# Editing a minibinder against a MaoC family dehydratase

The target was a MaoC family dehydratase from Alphaproteobacteria.

Target sequence: MTARIDKGETAAPKPGRRLPPGMHGFDSLAPGDHVITAELVVTADMVDRFADLSGDRFELHMSDEAARELGFPARVAHGLLVLSLIDGLKNQAPAQLSAIATLNWDMGFRKPVLLGDSLQAEYRLQSKRLASDGKRGIAVFAVTARNQRDEVVQTGQTTLMMRR

Starting binder: DKEYDELPREAYYIFSHEDANSPEVLRELLRRAEALRRKFEGQGDGEKVRTLKRLAKIARRYLRRAEARERQ

Predicted starting complex, target first:
Amino acid sequence: MTARIDKGETAAPKPGRRLPPGMHGFDSLAPGDHVITAELVVTADMVDRFADLSGDRFELHMSDEAARELGFPARVAHGLLVLSLIDGLKNQAPAQLSAIATLNWDMGFRKPVLLGDSLQAEYRLQSKRLASDGKRGIAVFAVTARNQRDEVVQTGQTTLMMRR
Amino acid sequence: DKEYDELPREAYYIFSHEDANSPEVLRELLRRAEALRRKFEGQGDGEKVRTLKRLAKIARRYLRRAEARERQ
Repeated sequence: MTARIDKGETAAPKPGRRLPPGMHGFDSLAPGDHVITAELVVTADMVDRFADLSGDRFELHMSDEAARELGFPARVAHGLLVLSLIDGLKNQAPAQLSAIATLNWDMGFRKPVLLGDSLQAEYRLQSKRLASDGKRGIAVFAVTARNQRDEVVQTGQTTLMMRR
Repeated sequence: DKEYDELPREAYYIFSHEDANSPEVLRELLRRAEALRRKFEGQGDGEKVRTLKRLAKIARRYLRRAEARERQ
């Protein structure tokens, strides 16, 4: 726990199997199976490039001074950049999900992510069903992203279309 | 700064892949992060210094894990 333990420790490890390195298809997964990504440091370059790409240059993201005037200690990464990074973390994790496409993201932005923070994500299978064609799987994963203080910064679900 | 821009992506790849993150690779990553941090401290670039300090802290943790793996 700690990593995360108080007296009477607040969070127990979640049940289920941490997926071993390698490719995992729909049929091999069971609810509770999960992927934990490595840690990524959020940089100014990432934020600046995302601002250029997206057109979102709101001053909170672009200037420490503006961020401090709004009550943040430093520039805040775009919520959609953080979500994009969370998806990318999955794509480079040692355990890979054999996905064809992302069908949905349903995410809440819980805490700001500052430049210099780190991100780490957990993808945990909640449910799965066969697609209507019977040839592909539809899997819903709970997604939790945490910073270097083990605080949840984004959380929700993604739905993946998977190879069997 | 090209090395500064590339180092976080290189680090993430290294952290993600146990077959690519030997103690030797992680020590070199740490050395590079610390060298860049000293450079940017000399320039007064607090944002880059904070980022590199975080990166170095993570690299040290991964190095300890890698060293433990080699002892097993």

All structures and binding outcomes described here were computed, and none was measured.

## Trial 1: D5K + S16L

In the binder's first helix, D5 packed against the like-charged target D45, while S16 only grazed target A38, Q92 and P94. The edited design ranked far worse than the start, which remained the incumbent. L16 settled against A38 and Q92, but K5 hardly reached D45, and binder Y12 and Y62 lost hydrogen bonds to the target. Those losses may have outweighed the added packing.

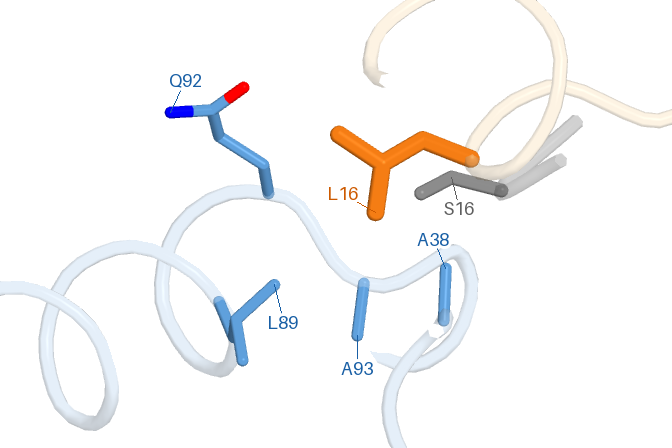
S16L beside target A38, L89 and Q92, with the old side chain gray, the new one orange and target residues blue. The close-ups each come from a single predicted structure, whose polar contacts are dashed; the discussion ignores those that don't recur across predictions.

## Trial 2: R50K + R54Y

In the third helix, binder R50 brushed target A74. Binder R54 lay against target V41, S118 and Q148 and hydrogen-bonded to the G116 backbone. Predicted binding was far weaker after these edits, and the variant could not be placed reliably. A rigid aromatic ring may have fitted poorly where arginine could bend, although neither edit was tested alone.

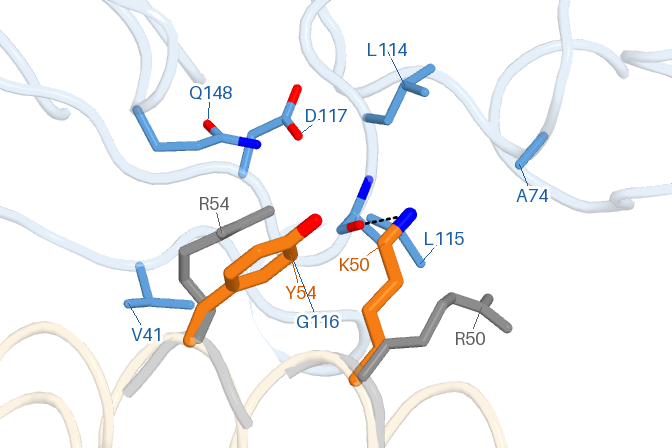
R50K + R54Y near target V41, A74, G116 and Q148.

## Trial 3: P8F + R9T + S16G + R54K

Binder P8 rested on target T43, and binder R9 sat near the like-charged target R49. S16 and R54 had the contacts already described. The set was expected to hurt greatly and gave no dependable bound structure. Bulk at position 8 or a helix-loosening glycine at 16 could have contributed, but the cause stayed unresolved.

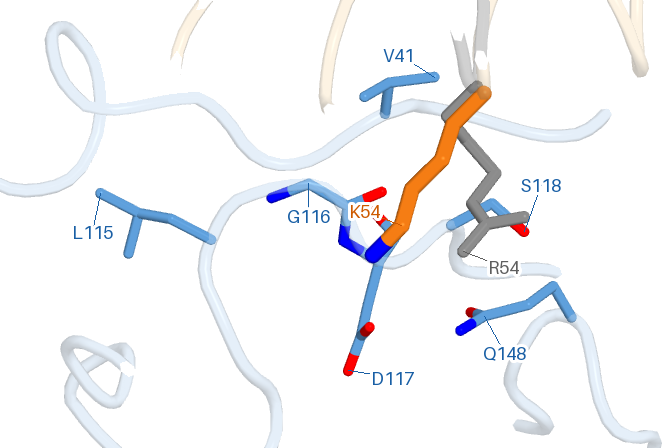
R54K, overlaid on the incumbent's pose, near target V41, G116, S118 and Q148.

## Trial 4: R54Q + I58V

Binder R54 spanned target V41, G116, S118 and Q148, and binder I58 leaned on target E39. With both shortened, the design ranked better and became the incumbent. Q54 nestled against G116, S118 and Q148 and hydrogen-bonded to S118, while V58 still met E39. Binder Y62 traded a hydrogen bond to E39 for packing, and binder Y12 drew away from target A38 and E39. A compact, neutral amide plausibly suited this polar patch, though either edit could have supplied the gain.

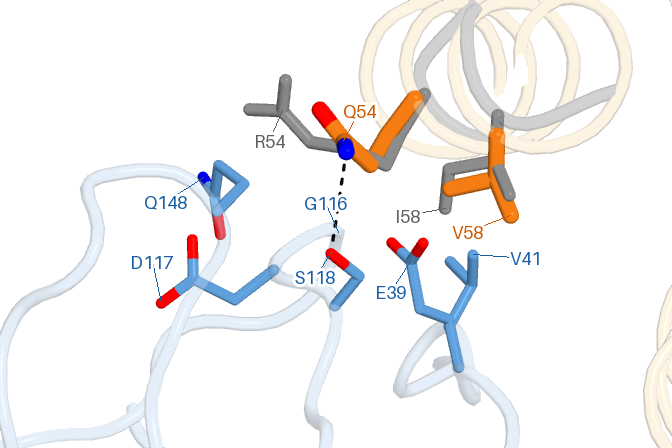
R54Q + I58V with target E39, G116, S118 and Q148.

## Trial 5: D5N + V58S + R61F + Y62F

Binder D5 lay near target D45. The other residues converged on target E39: V58 through packing, R61 through a salt bridge, and Y62 through packing and a hydrogen bond to its backbone. The variant ranked far worse, with no trustworthy placement. Phenylalanine offers neither a charge nor a hydroxyl, so the likely cost was stripping E39 of its polar partners.

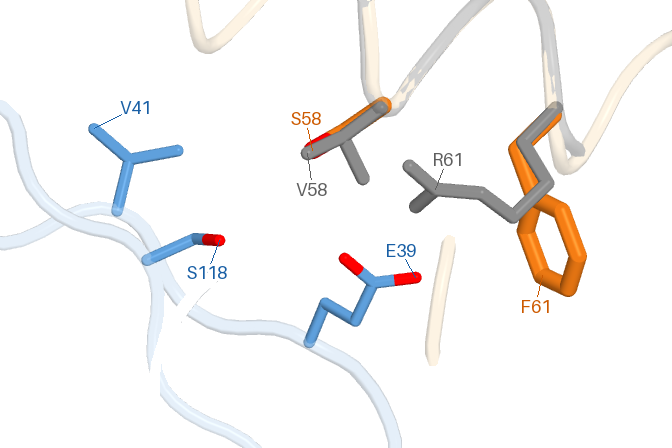
V58S + R61F, overlaid on the incumbent's pose, near target E39, V41 and S118.

## Trial 6: F15Y + S16K

Binder F15 skimmed target A38 and E39, and binder S16 now rested on target Q92. These edits made predicted binding far weaker. The new side chains kept those contacts and binder Y12 regained A38, but binder Q54 lost its hydrogen bond to target S118, and binder L55 slipped off target V41. Extra bulk on the first helix may have shifted the third.

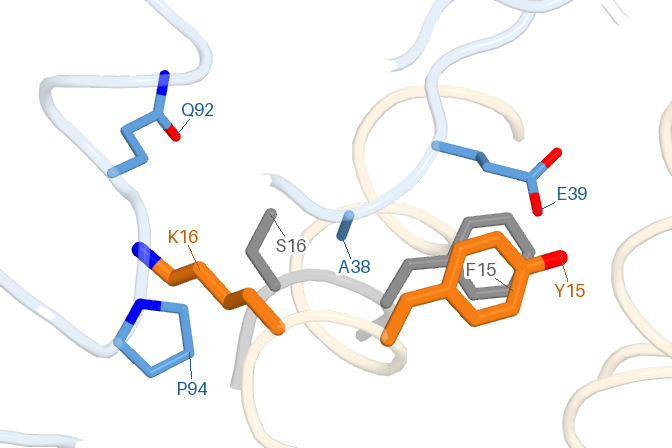
F15Y + S16K beside target A38, E39, Q92 and P94.

## Trial 7: F15N + S16P

The same binder pair changed again, F15 at the edge of target A38 and E39, and S16 against target Q92. The result ranked far worse. N15 packed against target A38 and P94 and hydrogen-bonded to the Q92 backbone, and binder Y13 and H17 also gained contacts, but P16 held none. Proline lacks the amide hydrogen that a helix uses, so local distortion may have outweighed the gains.

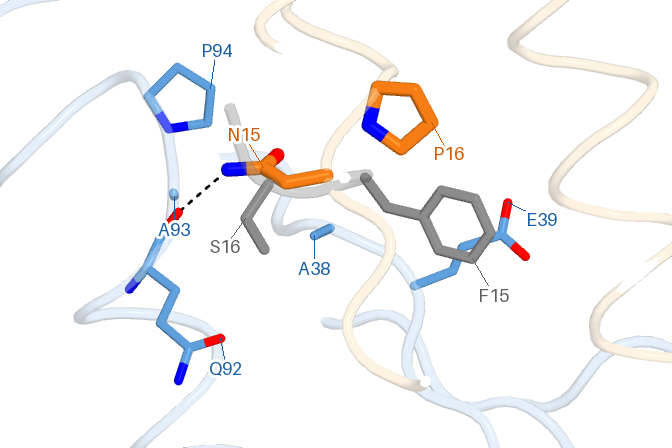
F15N + S16P beside target A38, Q92 and P94.

## Trial 8: Y12N

Binder Y12 lay across target L40, L89 and Q92 and hydrogen-bonded to the G88 backbone. Predicted binding was stronger with asparagine, and this design became the incumbent. N12 kept the L40 contact and hydrogen-bonded to the backbone of target V41. Binder S16 gained a hydrogen bond to Q92 and binder T51 met target G116, although binder L55 loosened from V41. The short amide probably let the helix sit more snugly against the target strand.

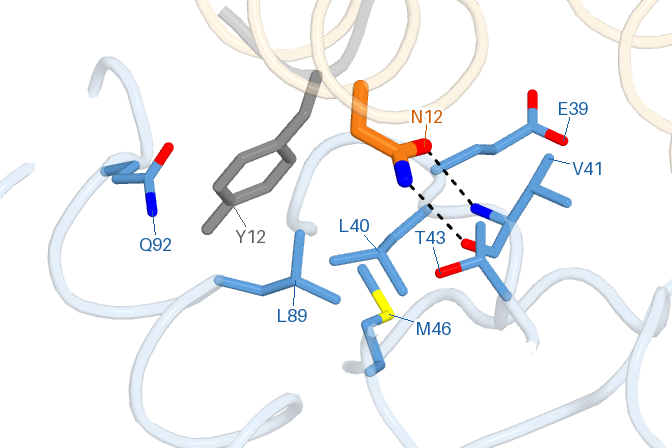
Y12N among target L40, V41, L89 and Q92.

## Trial 9: D19E

D19, in a binder loop, had no lasting contact with the target. Lengthening it left the ranking essentially unchanged, and the incumbent stayed. E19 found no partner either, consistent with a conservative edit away from the interface.

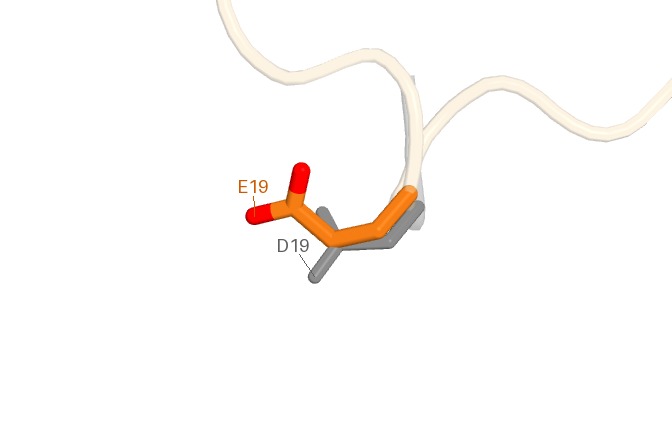
D19E, with no target residue near enough to be drawn.

## Trial 10: R9D + R50N

Binder R9 formed a salt bridge with target D45, near target R49. Binder R50 formed another with target D64 and hydrogen-bonded to the target's L115 backbone. The pair of edits was expected to hurt. N50 preserved the backbone bond, but both salt bridges vanished and D9 faced the like charge of D45. Poorer charge matching was the probable cause.

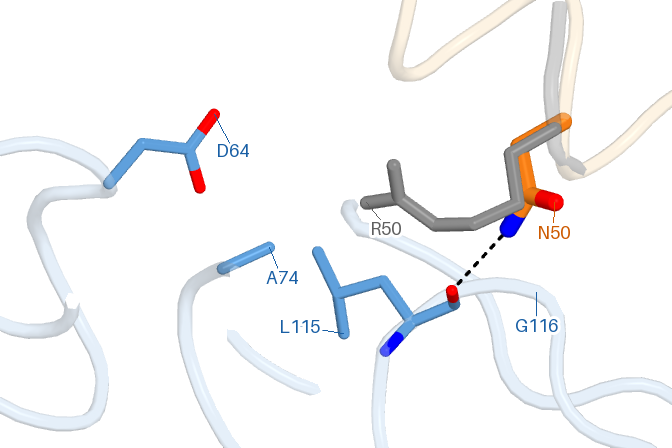
R50N near target D64, A74, L115 and G116.

## Trial 11: Y13R + H17R + E28D + Q54G

Binder Y13 and E28 had no regular target partners, and H17 just reached target Q92. Binder Q54 touched target G116, S118 and Q148, with a hydrogen bond to S118. Predicted binding was about the same, so the incumbent stayed. G54 only grazed target V41 and G116, and the other new residues held no contacts. Binder L55 regained V41 as T51 left G116. Either the glutamine's contacts were dispensable or other changes offset their loss.

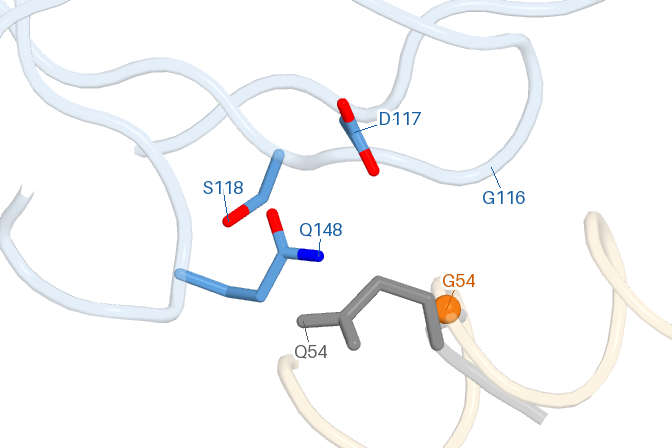
Q54G beside target G116, D117, S118 and Q148.

## Trial 12: H17R + L55I + K57R + R61K

Binder H17 and L55 lightly touched target Q92 and V41, respectively. Binder K57 had no steady partner, and R61 formed a salt bridge with target E39. The combination ranked better and became the incumbent.

I55 packed against V41, R57 made a salt bridge to E39 and a hydrogen bond to target S118, K61 kept the existing bridge, and R17 stayed free. Binder E18 engaged target A38 and binder Q54 reached V41, while S16 and Q54 lost their hydrogen bonds to Q92 and S118. Firmer cover of V41 and another positive charge at E39 were plausible reasons, though no edit was isolated.

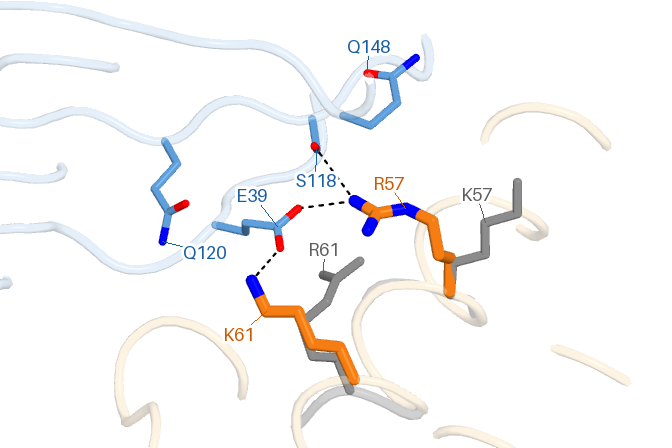
K57R + R61K with target E39, S118, Q120 and Q148.

## Trial 13: G46E

Binder G46, in the third helix, made no persistent target contact. Glutamate was expected neither to help nor to hurt, and was not kept. E46 formed a salt bridge with target R68, while binder E18 lost its hold on target A38. The changes may have cancelled, or both contacts may have been worth little.

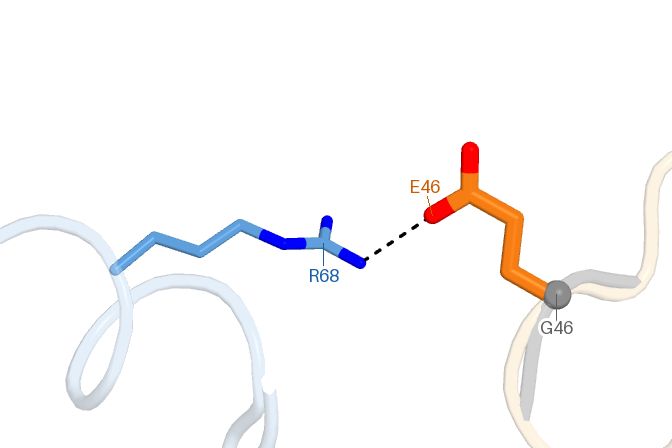
G46E with target R68.

## Trial 14: R50H + Q54F

Binder R50 paired with target D64, close to target R68. Binder Q54 fitted against target V41, G116, S118 and Q148 and hydrogen-bonded to the G116 backbone. Predicted binding became far weaker. H50 rested on G116 without the salt bridge, F54 retained only Q148, and binder Y62 lost its bond to the target's E39 backbone. As in trial 2, a ring at 54 seemed a poor fit, but again position 50 had changed with it.

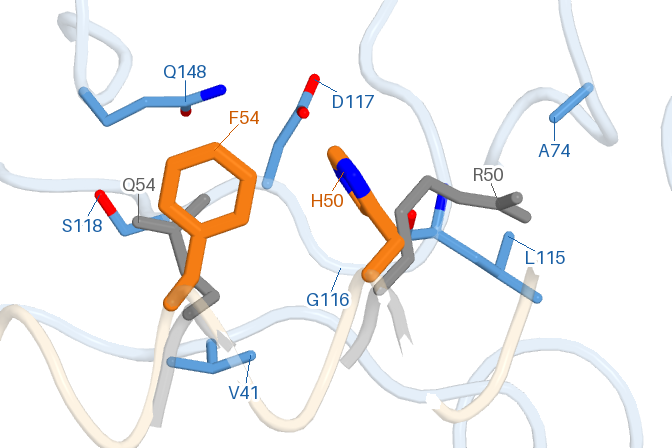
R50H + Q54F near target V41, G116, S118 and Q148.

## Trial 15: R9K

Binder R9 paired with target D45 while lying near target R49. The lysine variant ranked about level with the incumbent and was not adopted. K9 lost the salt bridge and stayed near R49, suggesting that this bridge mattered little, at least while the positive charge remained.

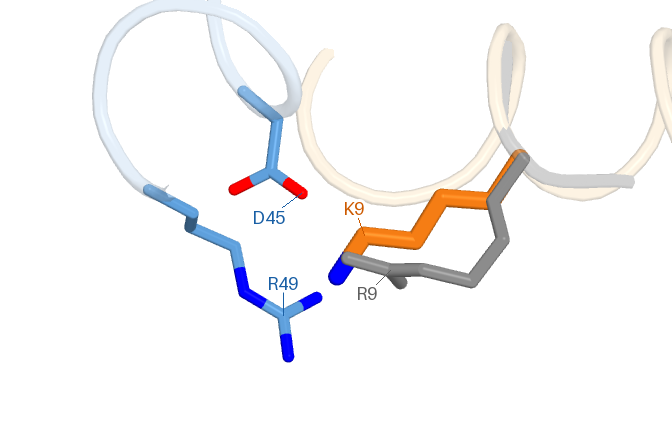
R9K with target D45 and R49.

## Trial 16: T51V

Binder T51 made glancing contact with target V41, T43, L115 and G116. Predicted binding hardly changed, and the incumbent stayed. V51, similar in shape, sat just as loosely, brushing target V42 in place of T43. The threonine hydroxyl apparently contributed little.

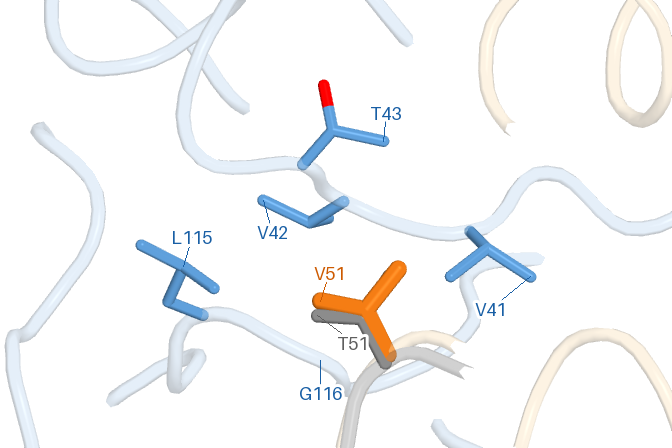
T51V among target V41, V42, T43, L115 and G116.

## Trial 17: R9S + S16E + Q54R + K61E

Binder R9 and K61 formed salt bridges with target D45 and E39, respectively. Binder S16 skimmed target A38 and Q92, and Q54 occupied the patch around target G116. This variant ranked worse. R54 reproduced the glutamine's contacts and E16 packed against Q92, but S9 and E61 held no partners, and binder E18 left A38. Losing the salt bridges, perhaps especially that to E39, was the likeliest reason.

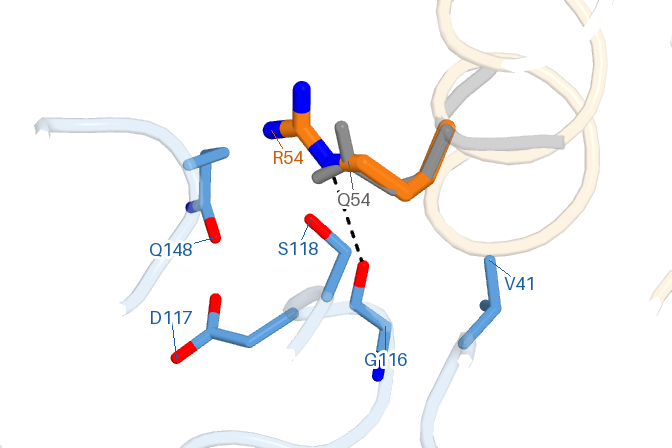
Q54R beside target V41, G116, S118 and Q148.

## What the target wanted

The best design came from trial 12 and ranked far better than the start, with a confidently predicted interface. It carried Y12N + H17R + R54Q + L55I + K57R + I58V + R61K.

Final binder: DKEYDELPREANYIFSREDANSPEVLRELLRRAEALRRKFEGQGDGEKVRTLKQIARVARKYLRRAEARERQ

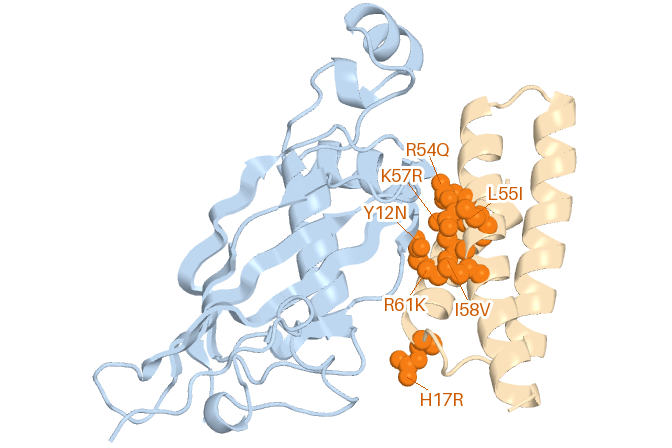
The final complex, with the target pale blue, the binder pale orange and side chains that differ from the start as orange spheres.

The predictions favored a binder organized around target E39, L40 and V41. At E39 this meant positive side chains at binder positions 57 and 61, a small hydrophobic one at 58, and a tyrosine at 62 to bond with the backbone. At L40 and V41 it meant a branched hydrophobe at 55 and a short amide at 12, the only gain traced to a single edit. Glutamine at 54 suited the patch around target G116, although glycine was tolerated alongside other edits. On the flanks, binder P8 covered target T43, and binder R9, E18, E47 and R50 met opposite charges on target D45, R18, R75 and D64, respectively.

The predictions disfavored designs that removed the polar partners of target E39, put an aromatic ring at binder position 54, replaced binder R50 or S16, or dropped the positive charge at 9. Each of those warnings rested on combined edits. Extra contacts at the rim did not reliably strengthen predicted binding, so the favored course was to preserve the central hydrogen bonds and charge pairs and to avoid crowding them.